The target is an antitoxin Xre/MbcA/ParS toxin-binding domain-containing protein from an unclassified Acidovorax.

Target sequence: MNRHSESPENVPTPSHANADTKLDTAVTERTLLQRDLFLRAAEVFGSEGPMWMAKPHDLLNGKSPKEHATNEAGCSKVRQILNSIEYGGVV

Its site combines helix and loop residues from Arg40 to Glu48, Trp52 to Leu59, and Ser84 to Val90, mixing hydrophobic side chains with several acidic ones. The binder is a 118-residue nanobody, numbered sequentially rather than by an antibody scheme.

Starting sequence: QVQLVESGGGLVQPGGSLRLSCVASGFTISGGATNWFRQAPGKEREFVAGVGGARGRTYYADSVKGRFTVSRDDAKNTVYLQMNSLKPEDTGVYYCKRLDPYSGAELWGQGTQVTVSS

Predicted structure:
Amino acid sequence: MNRHSESPENVPTPSHANADTKLDTAVTERTLLQRDLFLRAAEVFGSEGPMWMAKPHDLLNGKSPKEHATNEAGCSKVRQILNSIEYGGVV
Amino acid sequence: QVQLVESGGGLVQPGGSLRLSCVASGFTISGGATNWFRQAPGKEREFVAGVGGARGRTYYADSVKGRFTVSRDDAKNTVYLQMNSLKPEDTGVYYCKRLDPYSGAELWGQGTQVTVSS
Repeated sequence: MNRHSESPENVPTPSHANADTKLDTAVTERTLLQRDLFLRAAEVFGSEGPMWMAKPHDLLNGKSPKEHATNEAGCSKVRQILNSIEYGGVV
Repeated sequence: QVQLVESGGGLVQPGGSLRLSCVASGFTISGGATNWFRQAPGKEREFVAGVGGARGRTYYADSVKGRFTVSRDDAKNTVYLQMNSLKPEDTGVYYCKRLDPYSGAELWGQGTQVTVSS
């Protein structure tokens, strides 16, 4: 897929004179990871993707996918669940 | 309250066609995958074909590719399996299956019998 972070319409805030650069970088990285998951959820559920990402799941011990996906391991788990749902658990 | 109900099975000669239906109640069929499985007497259930995702991507077992077509009608909340060029080895009870997207629980229909015999 071409582009990505460079979706041209998604322009980051240009100035961070008062911002903590480490915090901005970490938020940006998590946002990019979760963006991929929200895109995958839309591929599976359409317009209901954001709701699926926000609601608690038994598969995640009561956390939502959004709450669970705070690092790469959590994102990988959520992606595995989305793939399983999309193919109906055919494994 | 949630339910899948298969229909459309029957007796057909080799080379014939049948169209199966899987009607969903209590949830929207397009929010995930619905898969067809079949079970011949004395054998385990095996995957046949499925349709999933908001765009309705389809996928098939090698043994039915080119002969069977799965489709989905969101307005009728129904998944279809069009079976062409049927062979005796296609005989079995056909089930549709879905996973609950929050719990992972399996939901199965009660099945519809397909018999391909001369």

Initially, CDR1 lies against target residues Ile85 to Tyr87, CDR2 meets Glu43, Val44, Glu86 and Tyr87, and CDR3 reaches Phe45, Trp52 and the loop around His57. All structures and binding effects described here are computed, not measured. Each variant is built from and compared with the reference, the best design up to that point.

P101T is predicted to weaken binding. In CDR3, threonine keeps proline's packing against target Phe45 and Ile85 and its backbone hydrogen bond to Trp52, so the contacts do not explain the loss.

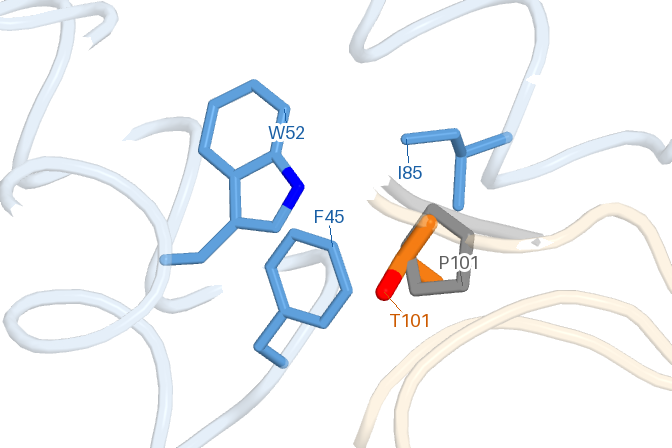
P101T with target Phe45, Trp52 and Ile85, showing the old side chain in gray, the new one in orange and target residues in blue. Only one of the repeated predictions is pictured each time, with dashes for its possible hydrogen bonds; the text follows the consensus of the predictions, so the two can differ.

Together, I29S, G31S and Y102L are expected to hurt binding greatly. In the reference, the two CDR1 positions make little target contact, whereas binder Tyr102 rests against target Trp52, Lys55 and His57. The variant cannot be placed reliably. Losing the aromatic ring is a plausible but unisolated cause.

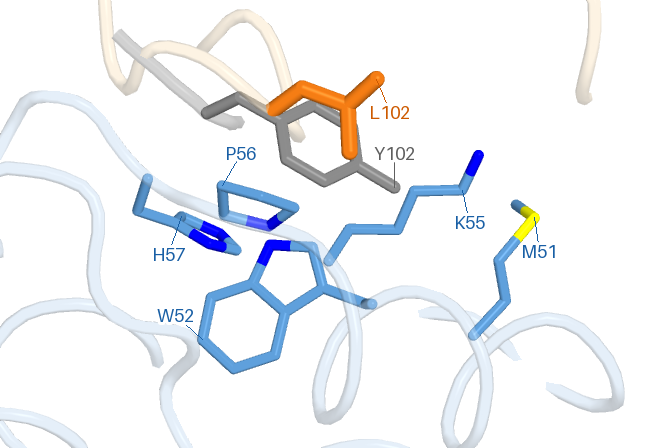
Y102L beside target Trp52, Lys55 and His57.

L99Y is predicted to diminish binding. Packing at this CDR3 position shifts from target Gly88 to Ile85, while binder Asn35, Phe47 and Arg57 lose contacts with target Tyr87, Val90 and Glu86, respectively. The larger ring may push the surfaces out of alignment.

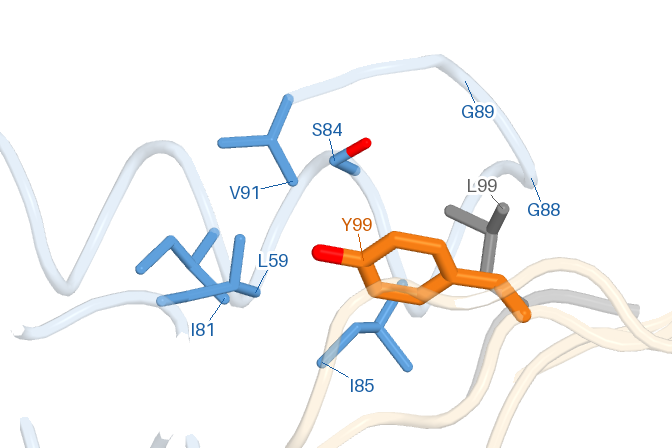
L99Y among target Ser84, Ile85 and Gly88.

The CDR1 substitution G32Y is expected to hurt. Glycine only grazes target Val44 and Ile85, yet tyrosine leaves the binding orientation uncertain. The position may lack room for a ring or depend on glycine's backbone freedom.

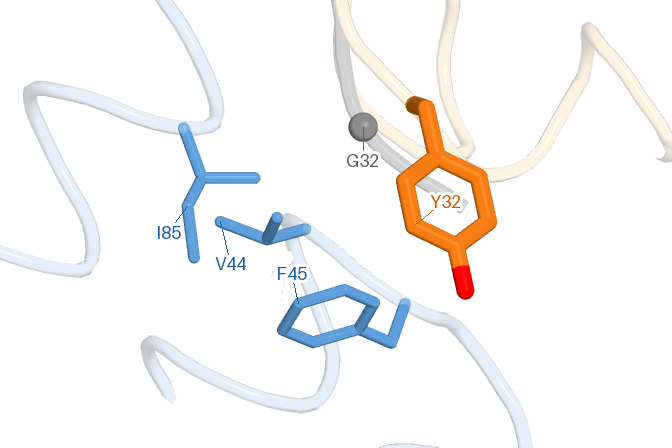
G32Y near target Val44, Phe45 and Ile85.

In CDR2, R57Y is predicted to weaken binding. Arginine forms a salt bridge with target Glu86 while lying close to the like-charged Arg40, and tyrosine merely brushes Glu86. The lost attraction appears to outweigh any relief from repulsion.

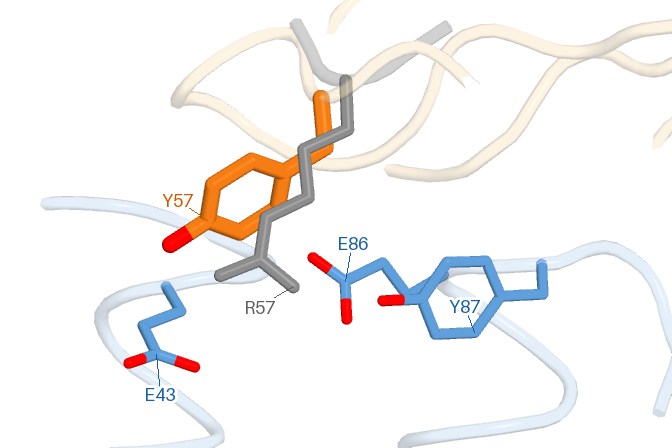
R57Y with target Glu43, Glu86 and Tyr87.

G53R is predicted to diminish binding sharply. This CDR2 glycine lightly contacts target Glu43, Val44 and Glu86, and the variant has no dependable bound model. Although the acidic surroundings might suit a positive charge, arginine is probably too large here.

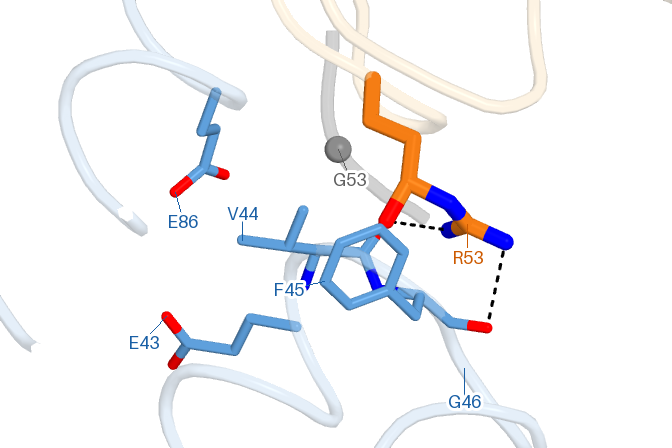
G53R near target Glu43, Val44 and Glu86.

Pairing A33L with N35F is expected to hurt severely. In CDR1, Ala33 hydrogen bonds backbone to backbone with target Ile85, and Asn35 bonds to the backbone of target Tyr87. Neither contact can be assessed in the variant, whose placement is uncertain. Added bulk may prevent close approach, and phenylalanine lacks asparagine's polar amide.

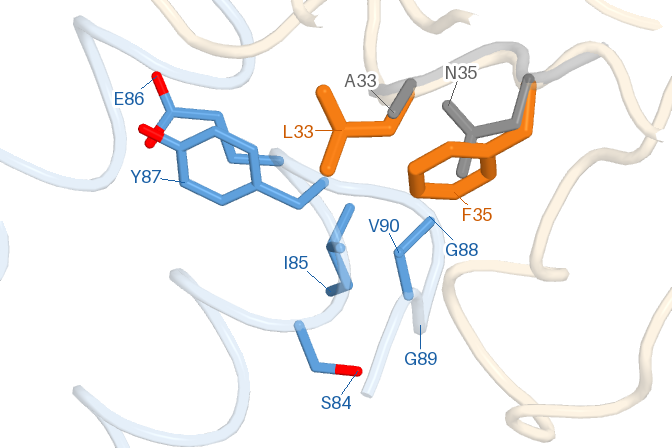
A33L and N35F, laid onto the earlier design's pose, beside target Ser84 to Val90.

P101Q is predicted to leave binding about the same. Glutamine retains contact with target Phe45 and the backbone hydrogen bond to Trp52, and leans on Trp52 in place of Ile85. Proline's ring therefore seems dispensable, even though the shorter, branched threonine is a poorer replacement.

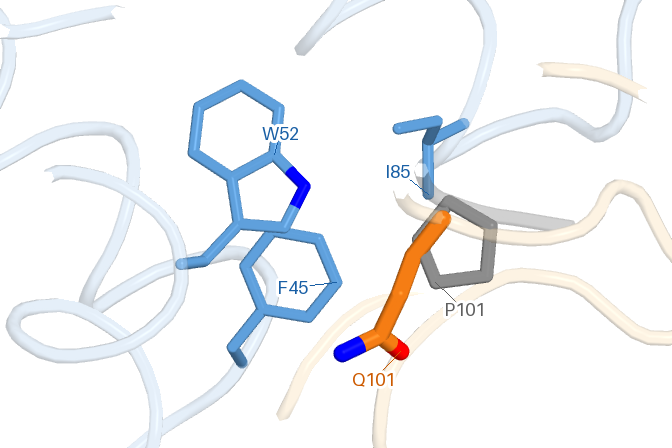
P101Q with target Phe45, Trp52 and Ile85.

K97R with Y102F, both in CDR3, is predicted to weaken binding. Arginine preserves lysine's hydrogen bond to the backbone of target Gly88. Phenylalanine stays against target Trp52 and His57, but exchanges Lys55 for Met51 and loses the backbone bond to Leu59. The tyrosine hydroxyl may help seat the loop, though either substitution could be responsible.

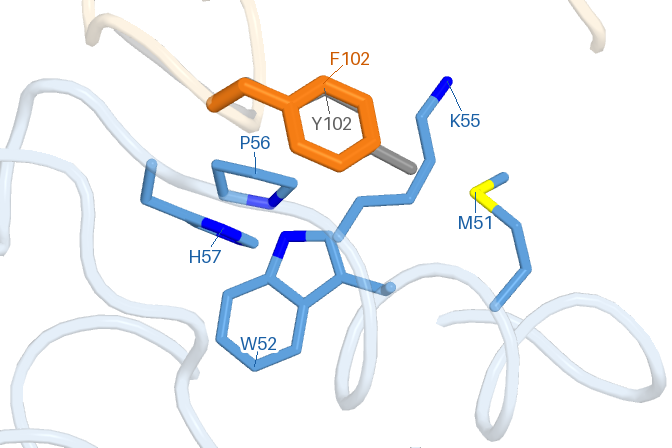
Y102F beside target Met51, Trp52, Lys55 and His57.

A33G is predicted to strengthen binding, and this variant becomes the reference. Glycine gives up alanine's packing against target Glu86 and Tyr87, keeps the backbone bond to Ile85 and adds one to Glu86. Binder Gly53 also gains a backbone bond to that glutamate, while binder Asn35 and Ala54 settle against target Val90 and Phe45, respectively. Removing the methyl group apparently permits a closer fit, even though binder Arg57 and Tyr59 lose their links to Glu86.

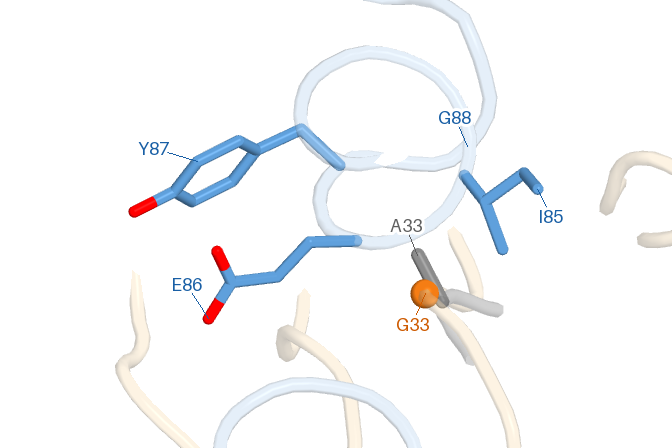
A33G against target Ile85 to Gly88.

The combination of G33S, N35R and R55K is expected to hurt greatly. Binder Ser33 touches target Glu86 but lacks glycine's backbone bonds, and Arg35 lies against target Gly88 without asparagine's hydrogen bonds. In CDR2, Lys55 loses arginine's salt bridges to target Glu43 and Glu86, so conserving the charge does not preserve those contacts in this variant.

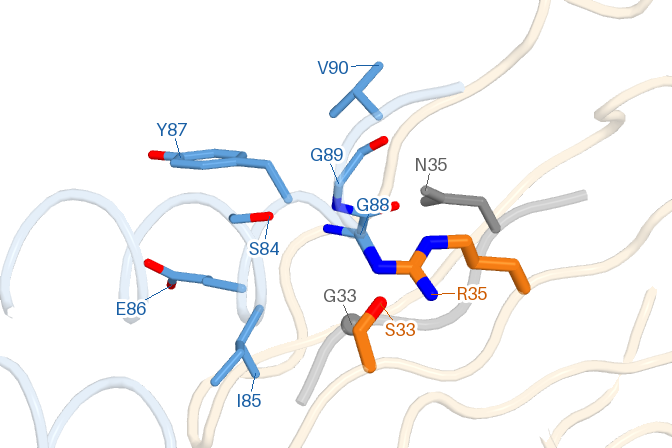
N35R and G33S along target Ser84 to Val90.

G31A, G33A and L99I together are predicted to diminish binding markedly. Binder position 31 stays peripheral, Ala33 loses the backbone bonds to target Ile85 and Glu86, and Ile99 only skims the target Ser84, Gly88 and Gly89 that leucine covers. The restored methyl group at 33 is a likely contributor, given the effect of A33G alone.

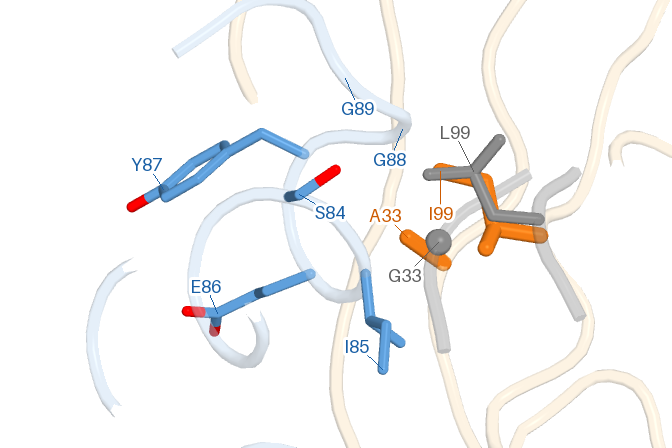
L99I and G33A beside target Ser84 to Gly89.

Combining G31Q, G33A and S103T is predicted to weaken binding substantially. Binder Gln31 gains packing against target Phe45 and Glu48, but binder positions 33 and 53 lose their backbone bonds to target Glu86. In CDR3, Thr103 meets target Asp58 more loosely than serine does. The new side-chain contacts seem unable to offset the poorer backbone fit.

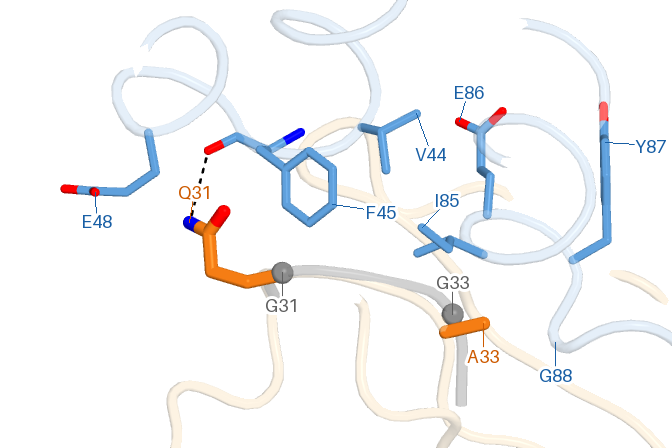
G33A and G31Q with target Phe45, Glu48, Ile85 and Glu86.

On its own, R55S is expected to hurt. Serine keeps the backbone bond to target Glu43 and hydrogen bonds to Glu86, but cannot form arginine's salt bridges with them. Binder Arg57 takes over those bridges, while Gly53 loses its backbone bond to target Glu86, suggesting that the compensation is incomplete.

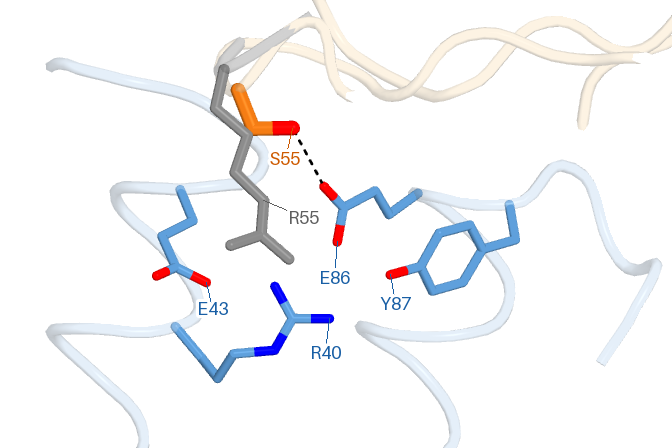
R55S among target Arg40, Glu43, Glu86 and Tyr87.

The CDR2 substitutions A54G, R55I and Y59I are predicted to diminish binding. Glycine loses alanine's contact with target Phe45 and its backbone bond to Glu43. The isoleucines still touch target Glu43 and Tyr87, but without the earlier hydrogen bonds and salt bridges. Nonpolar contact appears an inadequate replacement on this polar patch.

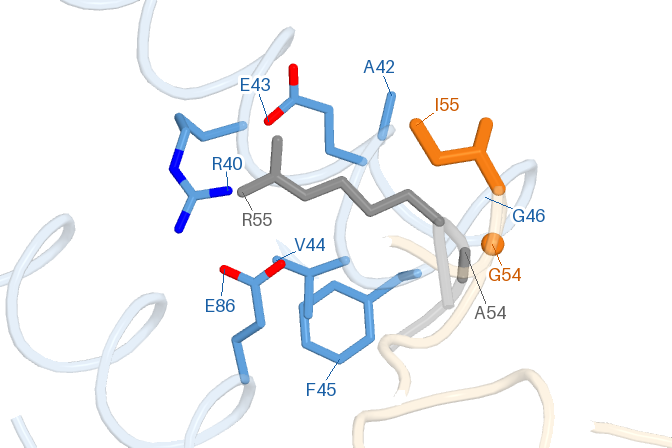
A54G and R55I near target Glu43, Val44, Phe45 and Glu86.

G33R, Y102Q and S103W are jointly expected to hurt severely. They replace the binder glycine next to target Ile85, the ring against target Trp52 and the small side chain at target Asp58. No trustworthy complex emerges, and both crowding and lost aromatic packing could contribute.

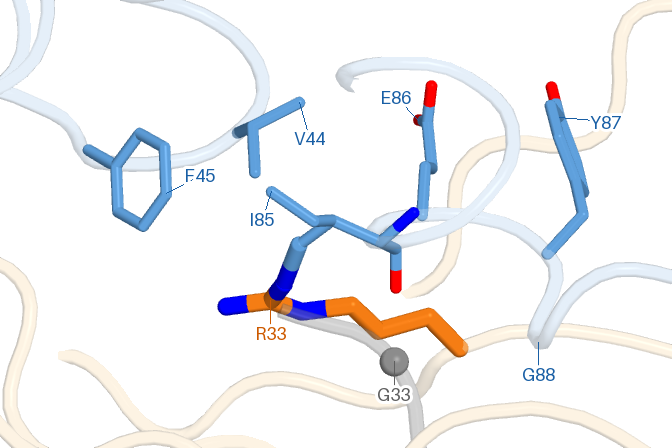
G33R with target Val44, Phe45 and Ile85 to Gly88.

Together, G31T, R55S and Y59H are predicted to boost binding, and all are carried into the reference. Binder Thr31 remains peripheral. Ser55 keeps its backbone bond to target Glu43 while shedding both the salt bridges and the like-charge approach to Arg40, and His59 rests on target Tyr87 without tyrosine's hydrogen bond. Binder Gly32 gains a backbone bond to target Val44, Asn35 switches its hydrogen bonding to the target Glu86 backbone, and Gly33 loses its bond there. Because R55S alone is unfavorable, the gain may reflect a joint resettling of CDR1 and CDR2.

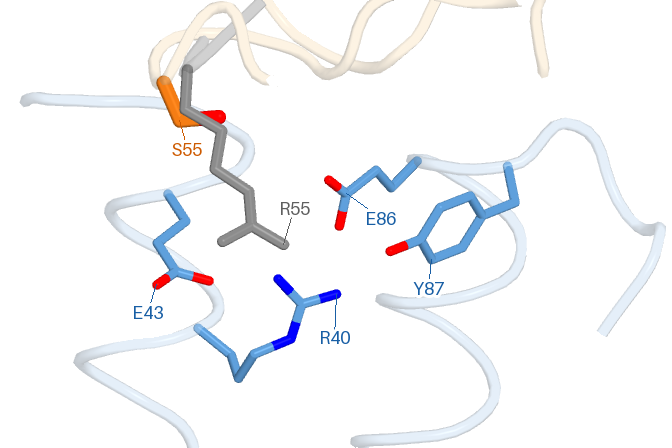
R55S with target Arg40, Glu43, Glu86 and Tyr87.

L99I with S103T is expected to help, and the pair joins the reference. Like the residues they replace, isoleucine contacts target Ser84, Ile85 and Gly88, and threonine contacts Asp58, so the contacts leave the gain unexplained. Each appeared earlier in an unfavorable variant containing G33A, which suggests that accompanying substitutions can mask their value.

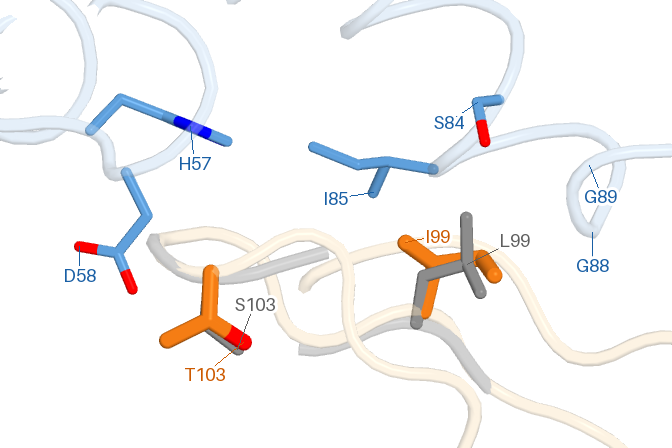
L99I and S103T beside target Asp58, Ser84, Ile85 and Gly88.

The reversions T31G, S55R and H59Y are predicted to weaken binding greatly. Binder Arg55 regains salt bridges to target Glu43 and Glu86, along with its proximity to Arg40, and binder Tyr59 again bonds to the backbone of target Tyr87. Position 31 still makes little contact, but binder Gly32 and Asn35 lose their bonds to target Val44 and Glu86, respectively. How CDR1 sits may matter more than the recovered polar contacts.

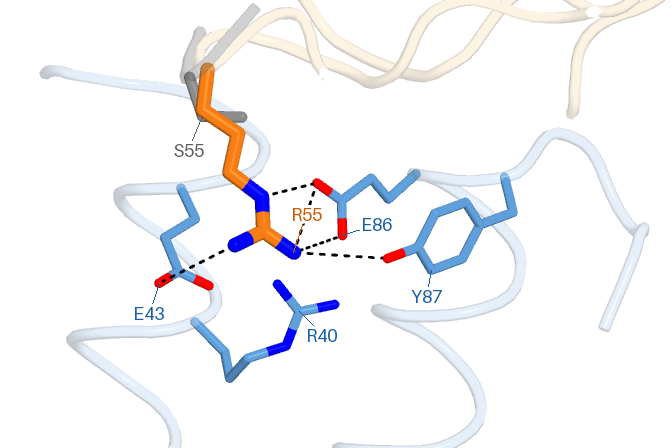
S55R among target Arg40, Glu43, Glu86 and Tyr87.

The best design carries G31T, A33G, R55S, Y59H, L99I and S103T. These substitutions are predicted to strengthen binding greatly over the start, and the interface is modelled with confidence.

Final sequence: QVQLVESGGGLVQPGGSLRLSCVASGFTISTGGTNWFRQAPGKEREFVAGVGGASGRTHYADSVKGRFTVSRDDAKNTVYLQMNSLKPEDTGVYYCKRIDPYTGAELWGQGTQVTVSS

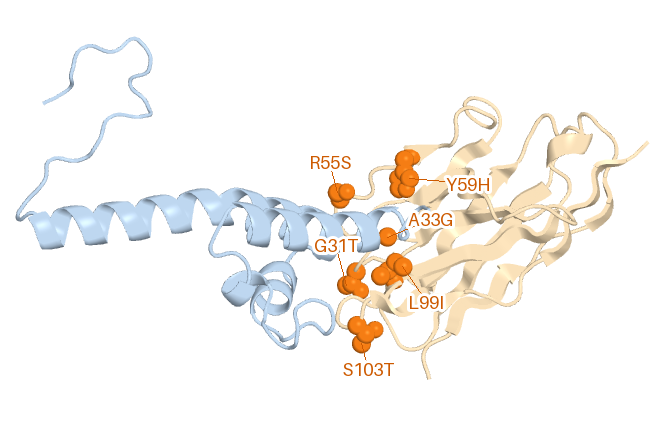
The final complex, with the target in pale blue, the binder in pale orange and side chains that differ from the start as orange spheres.

Against this target, the predictions favor a binder whose backbone approaches closely enough to hydrogen bond with the backbone of target Glu43, Val44 and Ile85. That means small binder residues: glycine at 32, 33 and 53, and alanine at 54, with glycine at 33 the only gain traced to a single substitution. Binder Asn35 and Lys97 supply polar side chains for the target backbone at Glu86 and Gly88, and binder Arg57 supplies a positive charge for target Glu43 and Glu86. Binder Thr31, Ser55 and His59 are favored as a set.

In CDR3, the predictions favor proline or glutamine at 101 against target Phe45, tyrosine at 102 against target Trp52 and Lys55, and the compact, branched pair Ile99 and Thr103. They disfavor bulk at binder positions 32, 33 and 53, tyrosine at 57 or 99, and threonine at 101. Replacing binder Asn35 or Tyr102 also appears unfavorable, although that evidence comes only from combined substitutions.